Side-chain replacements in a minibinder against an HD domain-containing protein

Target, an HD domain-containing protein: MGSLMSKIHDEEREAEELNRRTARPLLTRIAATREAGTVRRCHIVPHHGQYNIAQHSYGAVSLLLLLHPHPSLNLIKAVQWHDCAERWLGDIPAPAKWTHSELGKVYEEAERRVLATLGLLPGLLPDEEDWLKAVDTLELWLWCREEEALGNEAVTAMRRACEAVTEKRGLEGSLPEPVRAFYVAAKHQPHRRLSDFFEEVVRDGLGEAAT

Starting minibinder: MSKKYKKLTEKIFDSVLDQIVEAFDEYLENADDPDGDYDSDLENLQHQISDIIYKAIIELEKAKKKS

All structures and binding outcomes described here were predicted by computation, and none was measured.

1. Replacing Val21 with Met in the binder's first helix was predicted to be advantageous. Valine had packed against the target's Arg113, whereas methionine also reached Val114, and binder Val16 gained contact with target Leu103. The longer, flexible side chain probably covered more of the nonpolar surface along the target helix. This design became the current lead.

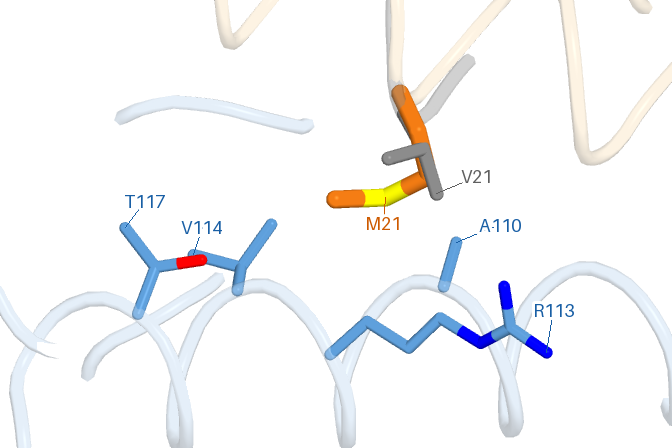
Val21 to Met near target Ala110, Arg113, Val114 and Thr117, with the old side chain gray, the new one orange and target residues blue. These views use one predicted model apiece and draw its polar contacts as dashes; the text goes by what most predictions agree on, which may be fewer bonds.

2. Phe13 to Leu, Leu45 to Phe and Ile53 to Gln were together predicted to be tolerated, leaving the current lead in place. Leu13 kept the contacts with target Glu102, Leu103 and Val106, and Phe45 still rested on target Trp88. Polar Gln53 only grazed the target's Pro93 and Leu103, where isoleucine had packed. Binder Ile20 gained target Tyr107, but binder Leu42 and Gln46 lost their hold around target Arg87, with no evident net cost.

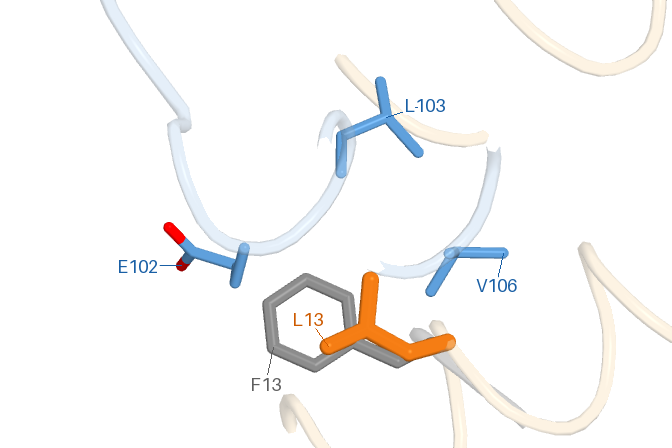
Phe13 to Leu beside target Glu102, Leu103 and Val106.

3. The calculation favored Phe13 to Met, Ile53 to Leu and Lys64 to Arg. Met13 retained phenylalanine's partners, while Leu53, in the second helix, added target Tyr107 to Pro93 and Leu103. Arg64 merely brushed target His100, and binder Leu17 gained target Val106. Fuller nonpolar packing may explain the gain, though no single replacement could be credited. All three were carried into the new lead.

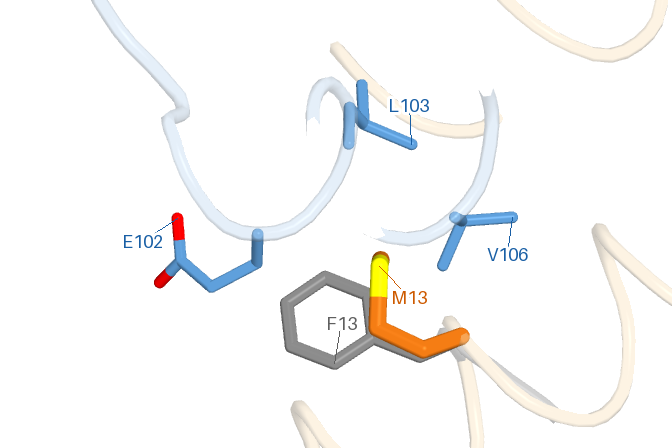
Phe13 to Met beside target Glu102, Leu103 and Val106.

4. The predicted effect of Tyr38 to Lys, Ile57 to Pro and Leu60 to Ala was negative. Lys38 lacked tyrosine's hydrogen bond to target Glu35. Pro57 gave up packing on target Pro95, Ala96 and His100, and Ala60 no longer reached His100. Several first-helix contacts also disappeared. Proline cannot donate a backbone hydrogen bond, so it may have disturbed the helix as well.

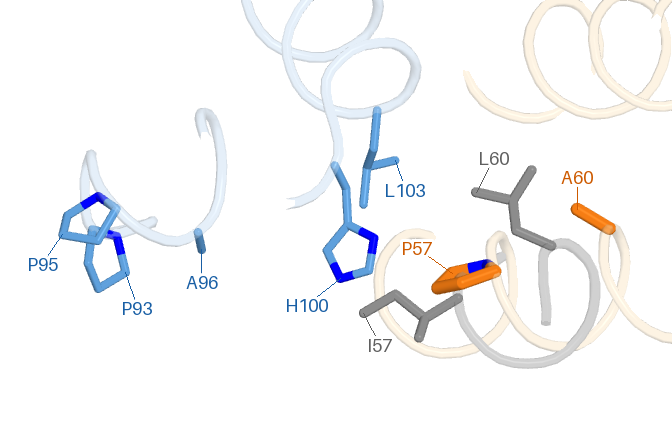
Ile57 to Pro and Leu60 to Ala near target Pro93, Pro95, Ala96, His100 and Leu103.

5. Tyr27 to Phe, Tyr38 to His and Leu45 to Val were predicted to be severely damaging. Phe27 still lay against target Trp88, but the shorter Val45 scarcely reached the ring that leucine had covered. His38 lost the hydrogen bond to target Glu35. These two losses were likelier causes than removal of the hydroxyl at position 27.

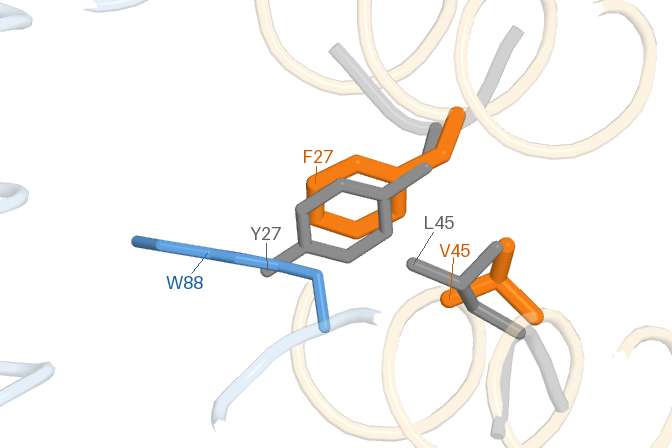
Tyr27 to Phe and Leu45 to Val around target Trp88.

6. Leu60 to Ile was predicted to be neutral, and the current lead was retained. Isoleucine packed on target His100 as leucine had, and binder Ile57 picked up target Leu103. The two side chains share their size and nonpolar character, and their different branching seemed to matter little here.

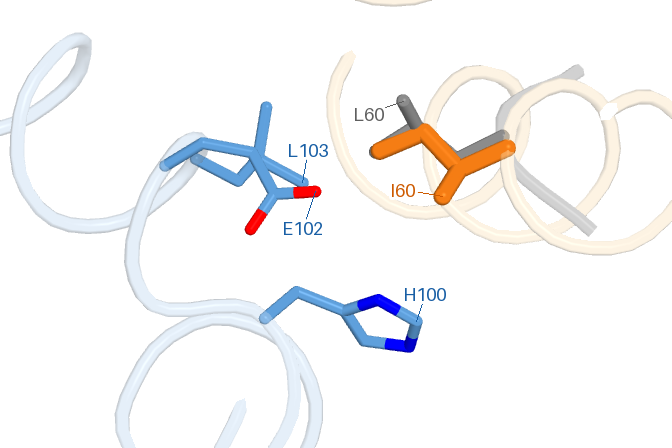
Leu60 to Ile near target His100, Glu102 and Leu103.

7. Leu17 to Gln, Leu45 to Ala and Ile57 to Phe were strongly disfavored by the calculation. The binder could not be placed reliably, so its new contacts were unknown. In the current lead, Leu17 lay on target Val106, Glu109 and Ala110, Leu45 on Trp88, and Ile57 on Pro95, Ala96 and His100. Added polarity, lost bulk or crowding at these respective sites could each have contributed.

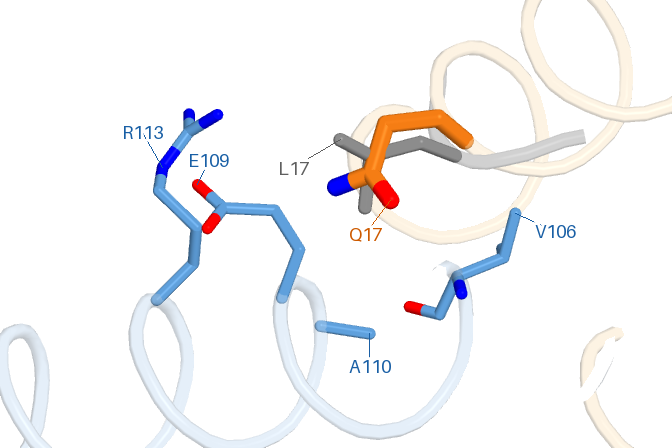
Leu17 to Gln near target Val106, Glu109, Ala110 and Arg113.

8. For Met21 to Ala, Phe24 to Tyr and Leu45 to Phe, the predicted effect was strongly negative, and no dependable binding arrangement emerged. Alanine removed most of a side chain that had covered target Ala110, Arg113 and Val114. Tyrosine added a hydroxyl to the ring that had packed on target Trp88, Val114 and Thr117. Since Phe45 had been tolerated in design 2, suspicion fell mainly on the other two replacements.

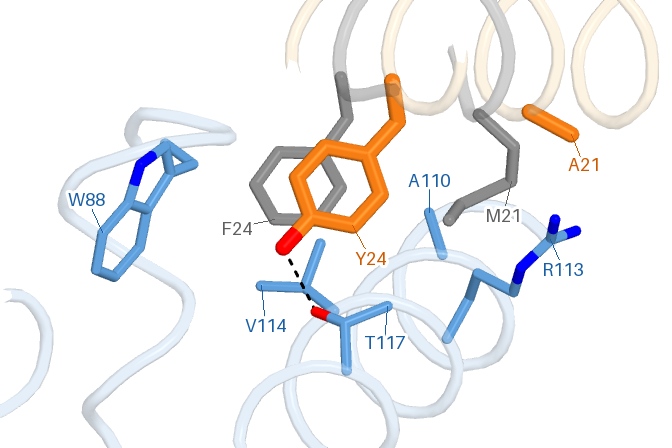
Phe24 to Tyr and Met21 to Ala near target Trp88, Ala110, Arg113, Val114 and Thr117.

9. Leu17 to Ile, Leu53 to Lys and Glu61 to Lys were predicted to be damaging. Ile17 traded target Ala110 for Arg113, and Lys61 lost glutamate's hydrogen bond to target His100. Lys53 hydrogen-bonded to the target backbone at Leu89 and Asp91 but left Pro93 and Leu103. Binder Met13 and Val16 also lost Leu103. The new polar bonds apparently did not repay these losses, perhaps because partly burying a charge is costly.

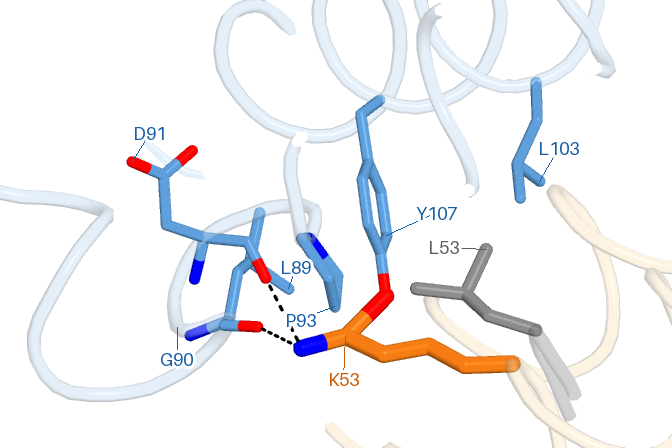
Leu53 to Lys among target Leu89, Gly90, Asp91, Pro93, Leu103 and Tyr107.

10. The calculation was indifferent to Glu61 to Asp, so the current lead stood. The shorter aspartate preserved the hydrogen bond to target His100 but no longer packed against it, suggesting that this packing contributed little.

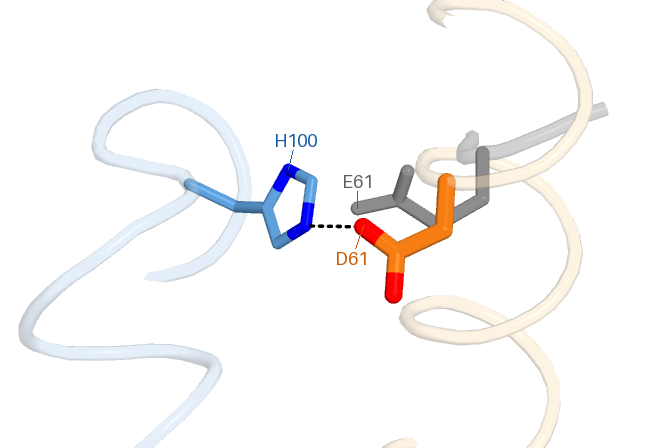
Glu61 to Asp beside target His100.

11. Leu28 to Asp, Tyr38 to Trp and Tyr54 to Leu were predicted to be highly damaging, and the binder's position became uncertain. The original residues had respectively packed on target Arg24, hydrogen-bonded to Glu35 and packed on Pro93. Aspartate might have been expected to pair with the arginine, but without a trustworthy structure, contacts could not explain the result.

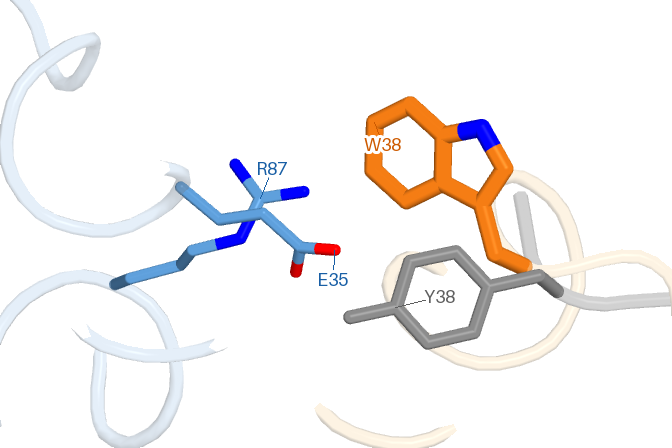
Tyr38 to Trp near target Glu35 and Arg87, with the variant superimposed on the earlier design's pose.

12. The calculation strongly disfavored Leu17 to Glu, Phe24 to Leu and Ile57 to Val. Glu17 kept only target Val106, and its charge may have been unwelcome near target Glu109. Leu24 held target Val114 and reached Leu89, but lost Trp88 and Thr117. Val57 preserved isoleucine's contacts, so the first-helix replacements were the more plausible causes.

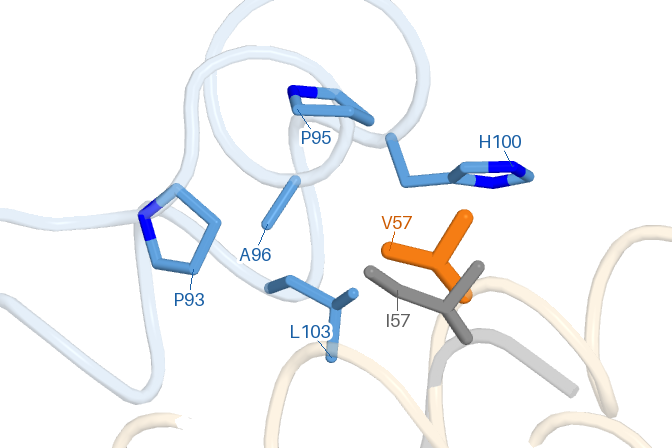
Ile57 to Val near target Pro93, Pro95, Ala96, His100 and Leu103.

13. Met13 to His, Gln46 to Trp and Glu61 to Ala had a negative predicted effect. The more polar His13 kept target Glu102 and Val106 but lost Leu103, while Ala61 gave up both the hydrogen bond and the packing with target His100. Trp46, like glutamine, hydrogen-bonded to the backbone of target Arg87. Binder Leu17 also lost target Val106. Several small losses may have added up.

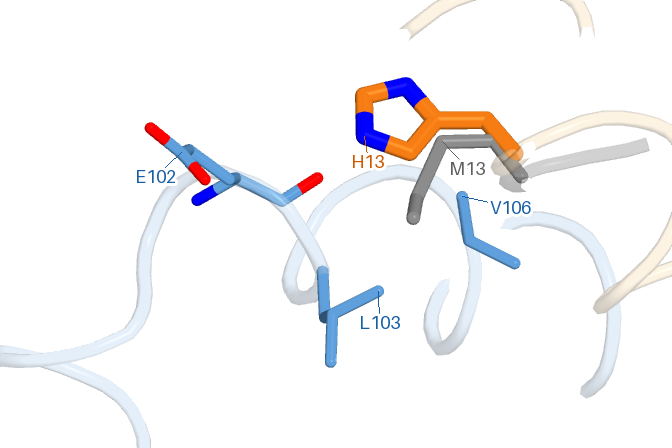
Met13 to His beside target Glu102, Leu103 and Val106.

14. Leu17 to Ile, Leu53 to Ile and Leu60 to Arg were predicted to be very damaging. Ile17 again shifted from target Ala110 to Arg113, and Ile53 kept Leu103 but lost Pro93 and Tyr107. Arg60 exchanged packing on target His100 for a salt bridge to Glu102. Binder Met13, Val16 and Ala56 all lost target Leu103, and the salt bridge seemingly could not compensate for the thinner nonpolar interface.

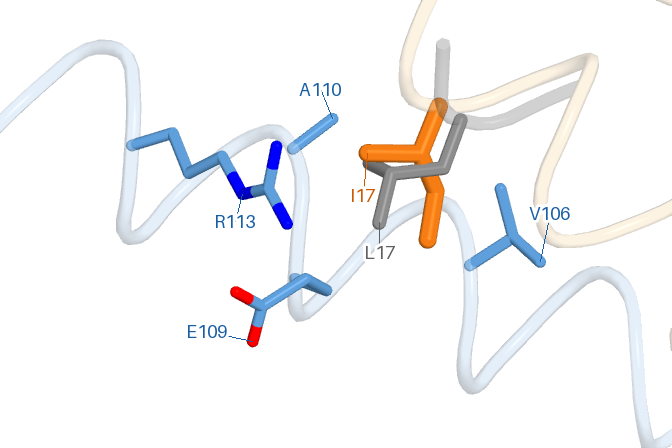
Leu17 to Ile near target Val106, Glu109, Ala110 and Arg113.

15. Phe24 to Leu, Leu42 to Phe and Glu61 to Asp were heavily disfavored by the calculation. Leu24 retained only target Val114, again losing Trp88 and Thr117, and binder Val16 and Ala56 lost target Leu103. Phe42 kept leucine's contacts with target Arg87 and Trp88, and Asp61 had been tolerated alone. Loss of the aromatic ring at position 24 was therefore the likeliest explanation.

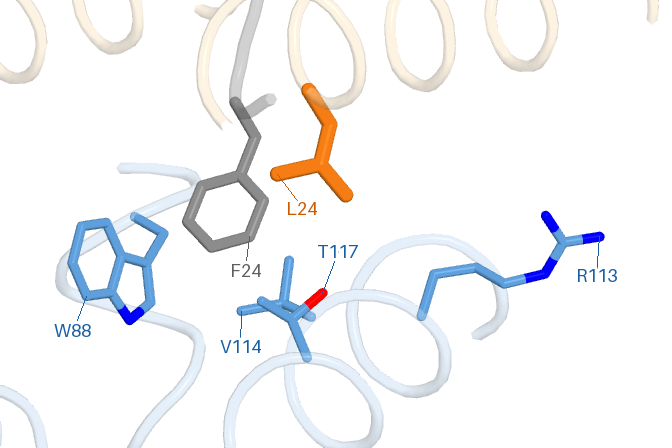
Phe24 to Leu near target Trp88, Arg113, Val114 and Thr117.

16. Thr9 to Ile, Ser50 to Arg and Ala56 to Met were predicted to be advantageous. Ile9 packed on target Glu102 as threonine had, and neither residue at position 50 made a lasting contact. Alanine at 56 had touched only target Leu103, whereas methionine spanned Glu102, Leu103 and Val106. Binder Met13 and Val16 lost Leu103 and Leu17 lost Val106, but Met13 gained target Lys105, Ile57 gained Leu103 and Leu60 gained Glu102. Met56 plausibly filled spare room, although it was not tested alone. All three replacements were kept.

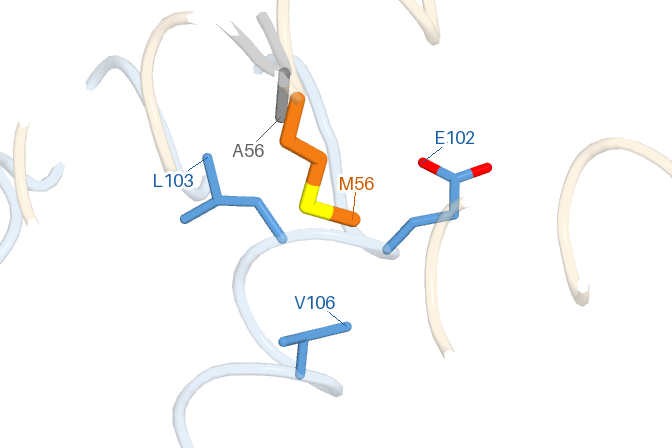
Ala56 to Met beside target Glu102, Leu103 and Val106.

Design 16 was the best overall, with a confidently modelled interface and predicted binding far better than that of the starting minibinder. It combined Ile9, Met13, Met21, Arg50, Leu53, Met56 and Arg64.

Final minibinder: MSKKYKKLIEKIMDSVLDQIMEAFDEYLENADDPDGDYDSDLENLQHQIRDILYKMIIELEKARKKS

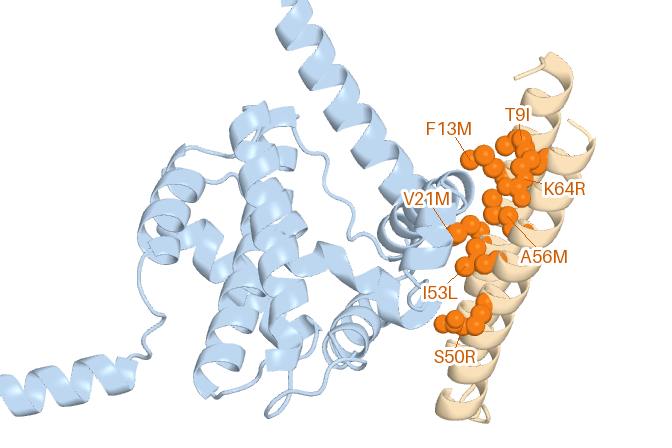
The whole final complex, with the target pale blue, the binder pale orange and side chains that differ from the start shown as orange spheres.

For this target, the predictions favored broad nonpolar packing from both binder helices. In the first, they favored Met13 and Leu17 along the target helix from Glu102 to Arg113, Met21 on Arg113 and Val114, and Phe24 between Trp88, Val114 and Thr117. Only Met21 was shown to be advantageous by itself, but every design that replaced Leu17 or Phe24 fared worse.

Binder Tyr27, Leu42 and Leu45 completed the cover of target Trp88, with position 45 apparently needing at least leucine's bulk, while Gln46 hydrogen-bonded to the Arg87 backbone. Farther along the second helix, the calculations favored Leu53, Met56 and Ile57 around target Leu103, and either leucine or isoleucine at 60 against His100. Position 61 accepted either acidic residue. Designs that replaced Tyr38 were always disfavored, although its bond to target Glu35 was not among the final contacts.

With the caution that these changes were tested in groups, the predictions argued against shrinking positions 21, 24 and 45, putting proline in the second helix, and introducing charge at 17, 53 or 60, even where it offered a new hydrogen bond or salt bridge.